Biochemist: What surface of the target does this nanobody cover?

Structural biologist: A largely hydrophobic patch on a DUF6916 domain-containing protein from Skermanella, formed by the N-terminal stretch, a short helix, a glycine-containing loop and neighbouring strands. All structures and outcomes here come from computation, not from measurement.

Biochemist: The target sequence is: MTDASPDLLVTENFTPLIGQQFSIIHPEVPAEFTLRLTSTYDPSKGASHPKFRKPLTLLFRGPAEPLLLEGAYDIQTEGFGPVRLHIVPTQTPDREENGMGYHICIN

The starting nanobody is: QVQLQESGGGLVQPGGSLRLSCAASGSTFGILVMGWYRQAPGKQRELVAAIAIGGGTNYADSVKGRFTISRDNAKNTVYLQMNSLKPEDTAVYYCTAIDLRELILYWGQGTQVTVSS

Backbone model:
Amino acid sequence: MTDASPDLLVTENFTPLIGQQFSIIHPEVPAEFTLRLTSTYDPSKGASHPKFRKPLTLLFRGPAEPLLLEGAYDIQTEGFGPVRLHIVPTQTPDREENGMGYHICIN
Amino acid sequence: QVQLQESGGGLVQPGGSLRLSCAASGSTFGILVMGWYRQAPGKQRELVAAIAIGGGTNYADSVKGRFTISRDNAKNTVYLQMNSLKPEDTAVYYCTAIDLRELILYWGQGTQVTVSS
């Protein structure tokens, strides 16, 4: 039997994934396009009101070009996926140096 | 749905070793991270170790160098090798899994580890 507790799903659960790369399955996305998980963020961390907990956020970097538009995409890596997730590009001032930023909200 | 089954707990003397196993079954396609939490009497559950699909690991400071997490992706099974056990490692150990499709942390039923002379 499985049990789920929202209070125990925290950013430290995702620490082992930092650096993990995922590919995207889409006809118009190059096969070599990957997203690399760079950090996780809990926007409710430091918030004083638990019942308004905001979703955990996974932050990624991809190539500087092409840009993925906001939408639902199938992502995968060896042993995982394909799983359809909503991906949102983020404002990325250092895009040319460090690639384009994206996020996926969890919860 | 994902089901987690732990095994390998028991009674051991200080300095001894145990190996815990956890097999995941069901719809495991979306599992990215598996790991172990533990809960000692009167304390909150704490993360012990976690391992990602790609092999990345994380350990609590209190177990680094003594515990090793590993996984067999073909069997959807994770292992926790616990060496140099101390009385303070006494706890119920819970297998966990994170499934991105359902955005939840799955828990097993737990297995008791007791370190006592």

Numbering runs sequentially along each chain, without an antibody scheme. Mutated residues are the binder's, and the residues they contact are the target's. Each round builds on the incumbent, the best design so far. What happens with Ile53→Asp, Gly56→Phe and Thr57→Val in CDR2?

Structural biologist: Ile53 rests against Gly79, while Gly56 and Thr57 graze Pro16. The variant scores far below the starting design and has no reliable predicted pose. A charge at 53 or bulk at 56 could be responsible, but their effects can't be separated.

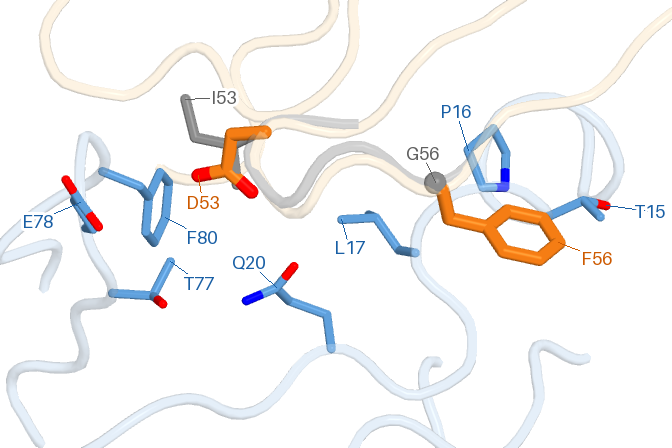
Gly56→Phe and Ile53→Asp, overlaid on the earlier pose near target Pro16, Leu17 and Phe80, with old side chains gray, new ones orange and target residues blue. Each close-up shows one of several predicted models, with close polar atoms joined by dashes; the text counts only contacts that most of the models share.

Biochemist: What about Leu105→Met in CDR3?

Structural biologist: Leu105 brushes Asp3, Ala4, Ser5 and Leu9. The mutant scores level with the incumbent and isn't kept. Methionine lightly touches Asp3, Leu8 and Asn13, and binder Leu100 gains target Leu58. One loose contact seems to replace another.

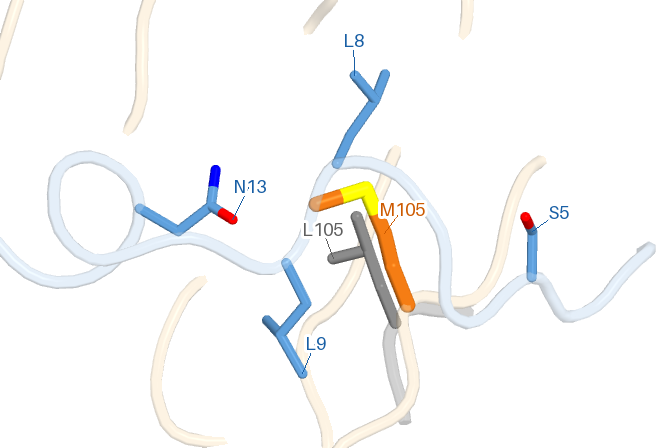
Leu105→Met beside target Ser5, Leu8, Leu9 and Asn13.

Biochemist: And Leu32→Ile, Ile51→Leu, Asn58→Thr and Ile98→Asn together?

Structural biologist: Leu32 in CDR1 nestles against Leu17, Phe22 and Phe80. Ile51 skims Pro16, Asn58 meets Thr15 and Pro16, and Ile98 in CDR3 contacts Leu9 and Asn13. This combination scores far below the incumbent, with no dependable placement. Reshaping 32 or making 98 polar may disrupt hydrophobic packing.

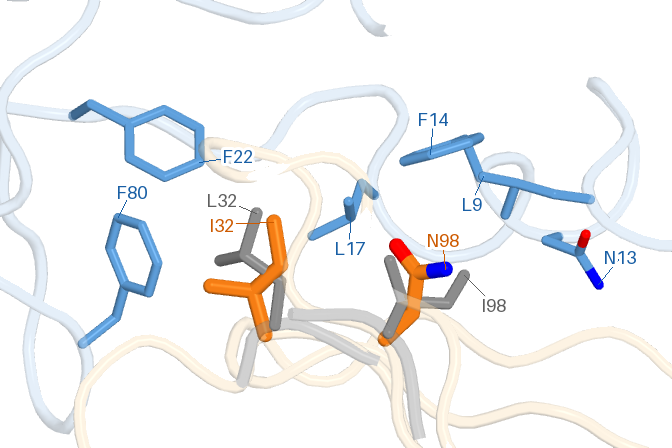
Ile98→Asn and Leu32→Ile, overlaid on the earlier pose near target Leu9, Phe14, Leu17 and Phe80.

Biochemist: How does Ile51→Val fare alone?

Structural biologist: Ile51 has only that faint contact with Pro16. The score is essentially unchanged, so the incumbent stays. Valine touches Pro16 just as lightly, suggesting the missing carbon contributes little.

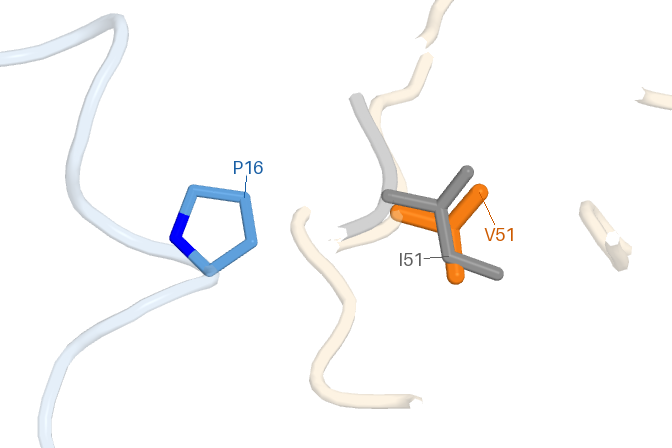
Ile51→Val near target Pro16.

Biochemist: Next is Leu100→Pro, in CDR3.

Structural biologist: Leu100 sits against Phe80, Leu85 and Ile106. Proline scores below the incumbent, and its pose is uncertain. It has less reach and restricts the backbone, so it probably can't fill that hydrophobic site.

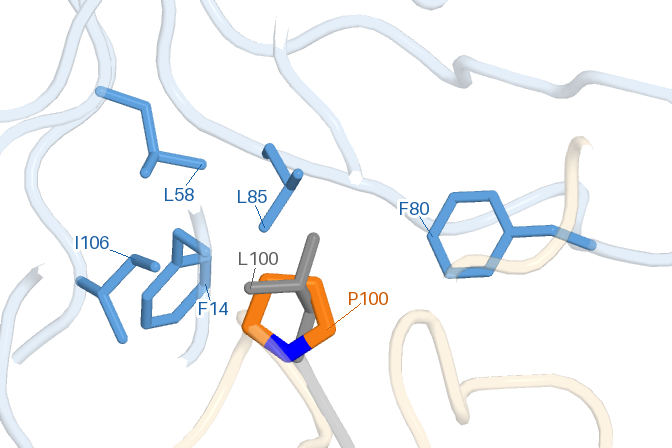
Leu100→Pro among target Phe14, Leu58, Phe80, Leu85 and Ile106.

Biochemist: What does Ile98→Leu do?

Structural biologist: Ile98 lies against Leu9 and Asn13. The two designs score about alike, and the mutation is left behind. Leucine contacts Phe14 instead, while binder Trp107 picks up Leu9, apparently an even trade.

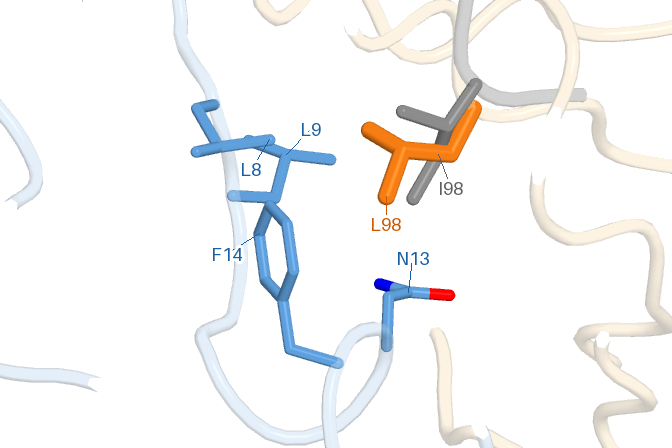
Ile98→Leu near target Leu9, Asn13 and Phe14.

Biochemist: And Phe29→Tyr in CDR1?

Structural biologist: Phe29 lies over Gly81 and Pro82 and makes a backbone-to-backbone hydrogen bond with Gly81. Tyrosine scores on a par with it and isn't adopted. The bond survives, the ring meets Val83, and binder Ile53 gains Phe80. The added hydroxyl seems to offer little.

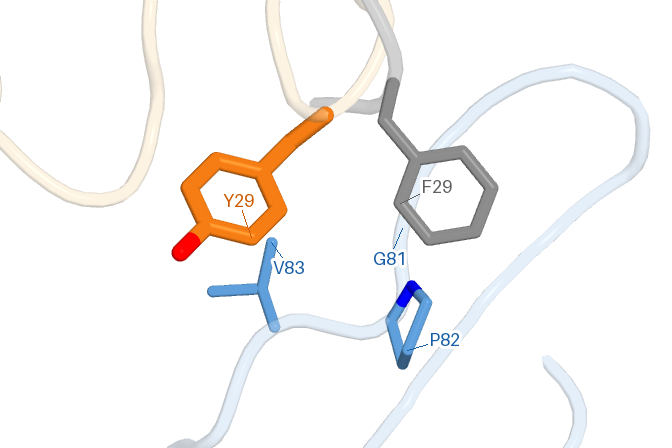
Phe29→Tyr beside target Gly81, Pro82 and Val83.

Biochemist: What about Leu32→Asn?

Structural biologist: Leu32 occupies the cluster of Leu17, Phe22 and Phe80. With asparagine, the design scores far below the incumbent and can't be placed with confidence. The sizes are similar, so the likely cost is burying a polar amide among hydrophobic side chains.

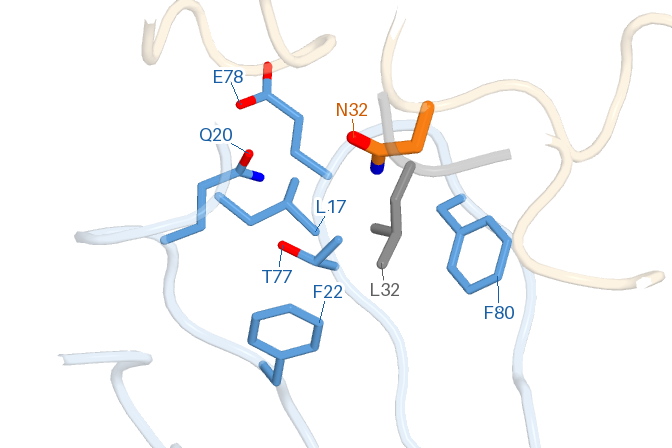
Leu32→Asn facing target Leu17, Phe22 and Phe80.

Biochemist: Then Val33→Gly, Ile98→Asn and Arg101→Lys?

Structural biologist: Val33 contacts Leu17, Ile98 meets Leu9 and Asn13, and Arg101 leans on Val83. The trio scores far below the incumbent, without a trustworthy pose. Glycine and asparagine both remove hydrophobic surface, a plausible cause, though no mutation is isolated.

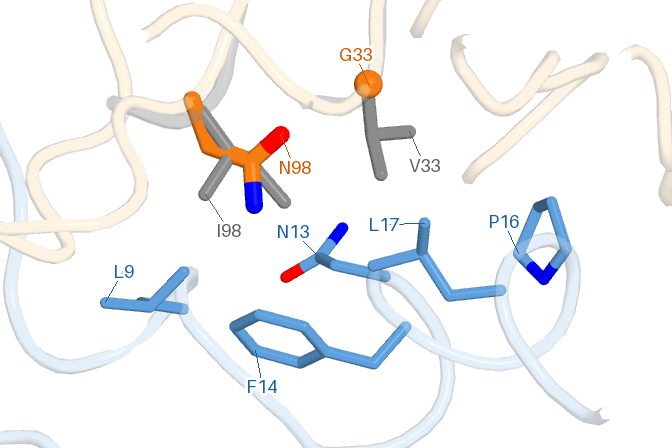
Ile98→Asn and Val33→Gly, overlaid on the earlier pose near target Leu9, Asn13, Pro16 and Leu17.

Biochemist: How about Leu103→Ser in CDR3?

Structural biologist: Leu103 presses against Ile106 and Asn107 at the target's C-terminus. Serine scores above it, making this the new incumbent. It only brushes Asp7, Leu9, Ile106 and Asn107, but binder Leu100 gains Phe14. Perhaps a smaller, polar residue at this edge lets the loop settle better.

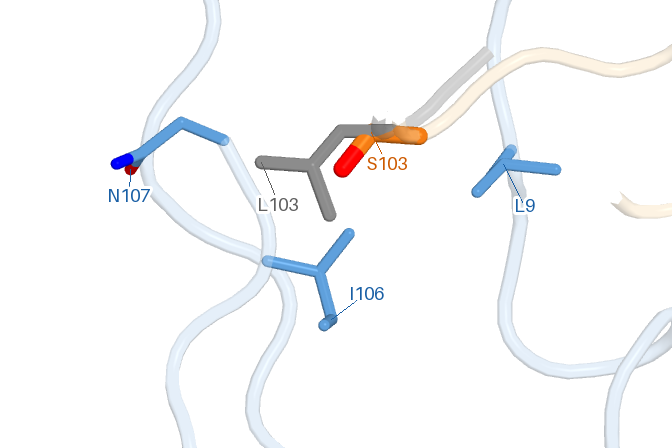
Leu103→Ser near target Leu9, Ile106 and Asn107.

Biochemist: What follows from Phe29→Tyr, Leu32→Lys, Gly54→Phe and Arg101→Lys?

Structural biologist: Phe29 now contacts Gly81 and Val83, Leu32 fills its hydrophobic cluster, Gly54's backbone hydrogen-bonds to Gln20, and Arg101 meets Val83. The set scores far below the incumbent, and no convincing pose emerges. A buried charge at 32 is a suspect, given the asparagine result, though bulk at 54 could also interfere.

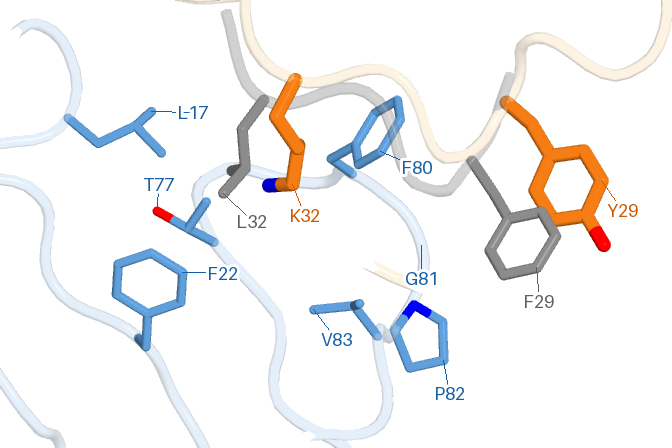
Leu32→Lys and Phe29→Tyr near target Leu17, Phe22, Phe80 and Val83.

Biochemist: What does Leu105→Met do with Ser103 present?

Structural biologist: Here Leu105 skims Pro6, Asp7, Leu8, Leu9 and Asn13. This time methionine scores above the incumbent and is carried forward. It lightly touches Asp3, Ala4, Ser5, Leu8, Leu9 and Asn13. Such faint contacts don't explain the gain, but the mutation's value appears to depend on its neighbours.

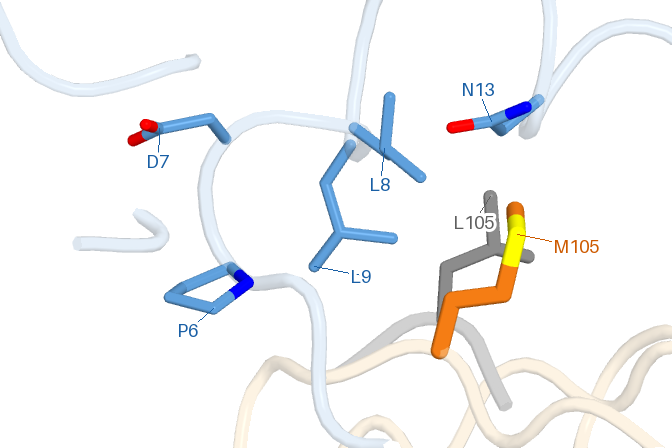
Leu105→Met beside target Pro6, Asp7, Leu8, Leu9 and Asn13.

Biochemist: Next come Ile53→Val, Ile98→Leu and Ile104→Val.

Structural biologist: Ile53 contacts Gly79, Ile98 meets Leu9 and Asn13, and Ile104 grazes Ala4 and Leu9. Together they score above the incumbent, and all are kept. Val53 meets Phe80, Leu98 adds Phe14, and Val104 settles against Ala4 and Ser5. Binder Leu4 gains a backbone hydrogen bond to Thr2, and binder Met105 one to Ser5. A closer hold on the target's N-terminal stretch may explain the gain.

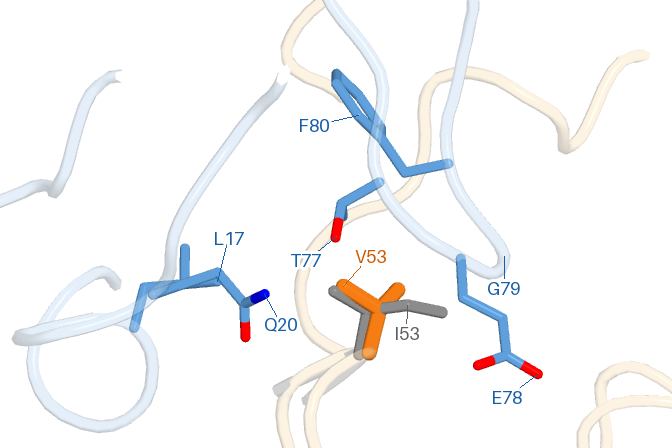
Ile53→Val near target Gln20, Gly79 and Phe80.

Biochemist: And the reversal, Val53→Ile?

Structural biologist: Val53 rests on Phe80. Restoring isoleucine scores much the same, so valine stays. The contact returns to Gly79. Either side chain seems to fit, which suggests the previous gain owes more to 98, 104 or both.

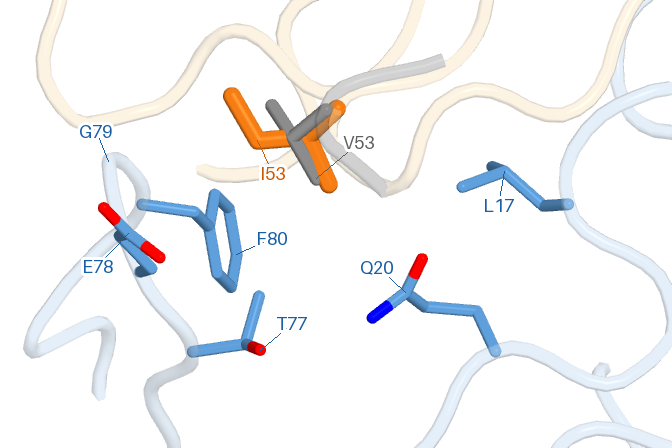
Val53→Ile near target Gln20, Gly79 and Phe80.

Biochemist: What about Val53→Tyr, Arg101→Ile and Tyr106→Met?

Structural biologist: Val53 touches Phe80, Arg101 touches Val83, and Tyr106 lies along Thr2 and Ala4. The result scores far below the incumbent, with its placement unresolved. Tyrosine may crowd the target loop at 53, but either CDR3 mutation could matter as much.

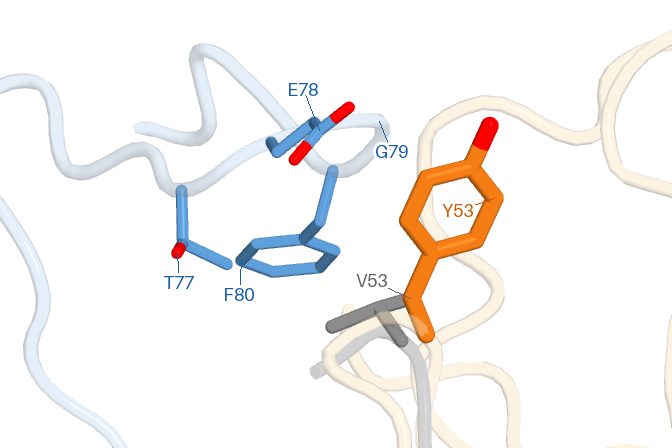
Val53→Tyr beside target Thr77, Glu78, Gly79 and Phe80.

Biochemist: And Phe29→Tyr, Ala50→Pro, Gly56→Asp and Met105→Leu?

Structural biologist: Phe29 contacts Gly81 and Val83, while Ala50 and Gly56 skim Pro16. Met105 bonds to Ser5 through its backbone and meets Leu8 and Asn13. This variant scores far below the incumbent and lacks a credible pose. Tyr29 and Leu105 are tolerated in earlier designs, so suspicion falls more on proline distorting the strand at 50, or aspartate at 56.

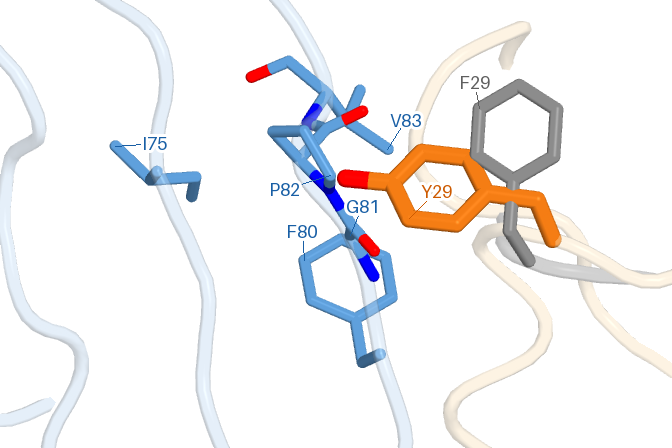
Phe29→Tyr, overlaid on the earlier pose near target Phe80, Gly81, Pro82 and Val83.

Biochemist: What happens with Phe29→Ser, Ala52→Gly, Gly56→Lys and Asn58→Asp?

Structural biologist: Phe29 has those same contacts, Ala52 lies against Pro16 and Leu17, Gly56 grazes Pro16, and Asn58 meets Thr15 and Pro16. The four score above the incumbent and become its successor. Ser29 keeps the backbone bond to Gly81, so the ring appears dispensable. Gly52 makes lighter contact, and Asp58 retains Thr15. Lys56 lies along Pro16 and hydrogen-bonds to Ile18's backbone. Binder Val33 gains Pro16 and binder Val53 gains Gln20 and Gly79, although some N-terminal contacts go, including the Ser5 bond. A closer fit around the helix may outweigh those losses, but no single mutation can be credited.

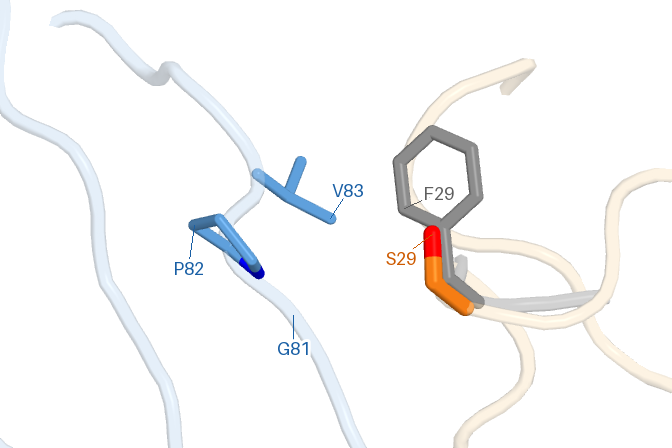
Phe29→Ser beside target Gly81, Pro82 and Val83.

Biochemist: Then Lys56→Asn, Asp58→Tyr and Val104→Ser?

Structural biologist: Lys56 engages Pro16 and Ile18, Asp58 touches Thr15, and Val104 now rests on Pro6. The variant scores far below the incumbent. Asn56 keeps Pro16 but loses the hydrogen bond, Tyr58 spreads across Glu12, Thr15 and Pro16, and Ser104 merely brushes Ala4. Binder Tyr37 and Leu47 gain contacts, while binder Val33 loses Pro16 and binder Leu98 loses Asn13. The new contacts apparently don't compensate for the lost ones.

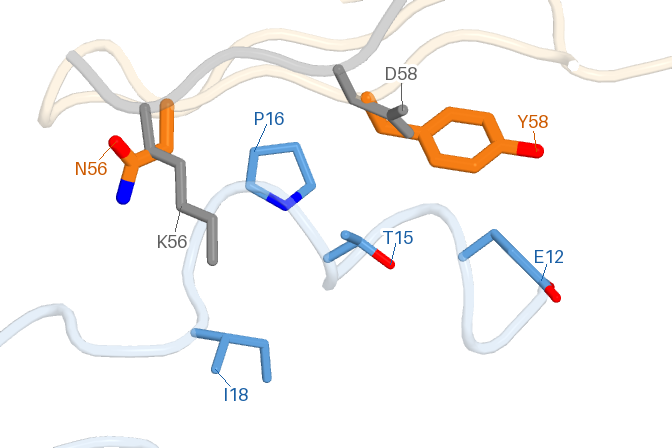
Asp58→Tyr and Lys56→Asn near target Glu12, Thr15, Pro16 and Ile18.

Biochemist: How does Leu32→Met fare?

Structural biologist: Leu32 still sits against Leu17, Phe22 and Phe80. Methionine scores about even with it, so leucine remains. It keeps those partners and adds Thr77. Binder Val53 trades Gly79 for Glu78 and Phe80, and Phe80 gains binder Asn73 but loses binder Leu100. A flexible hydrophobic side chain seems to suit the cluster equally well.

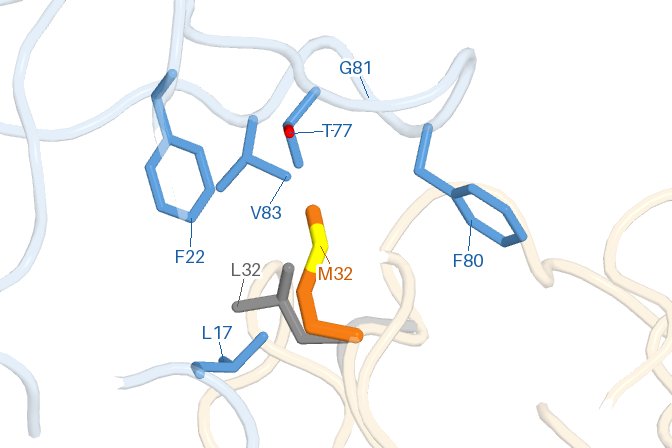
Leu32→Met among target Leu17, Phe22, Thr77 and Phe80.

Biochemist: Which design comes out best overall?

Structural biologist: The incumbent carrying Phe29→Ser, Ala52→Gly, Ile53→Val, Gly56→Lys, Asn58→Asp, Ile98→Leu, Leu103→Ser, Ile104→Val and Leu105→Met. It scores far above the start and has a confidently predicted interface, although real binding is unknown.

Its sequence is: QVQLQESGGGLVQPGGSLRLSCAASGSTSGILVMGWYRQAPGKQRELVAAIGVGGKTDYADSVKGRFTISRDNAKNTVYLQMNSLKPEDTAVYYCTALDLRESVMYWGQGTQVTVSS

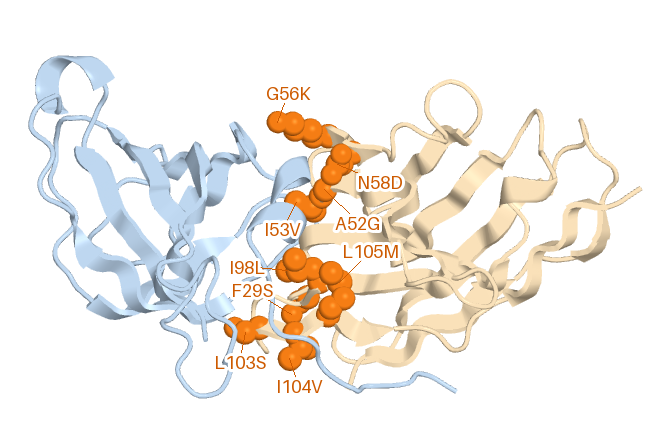
The whole final complex, with the target pale blue, the binder pale orange and side chains that differ from the start as orange spheres.

Biochemist: So what does this target want from a binder?

Structural biologist: The predictions favor a hydrophobic centre: leucine or methionine at binder position 32 against target Leu17, Phe22 and Phe80, and leucine at 100 against Phe80, Leu85 and Ile106. Beside these, they favor leucine or isoleucine at 98, near Leu9, Asn13 and Phe14, and valine or isoleucine at 53.

Around that centre, the best model has hydrogen bonds from binder Ser29 to Gly81, Tyr37 to Asn13, Gly54 to Gln20, Lys56 to Ile18 and Arg101 to Pro82, mostly reaching the target's backbone. Small, polar Ser103 suits the edge, with binder Val104 and Met105 alongside.

The clearest things to avoid are a polar side chain at 32 and proline at 100. Asparagine at 98, charge or bulk at 53, and replacing Arg101 also look unfavorable, but that evidence comes only from combined mutations.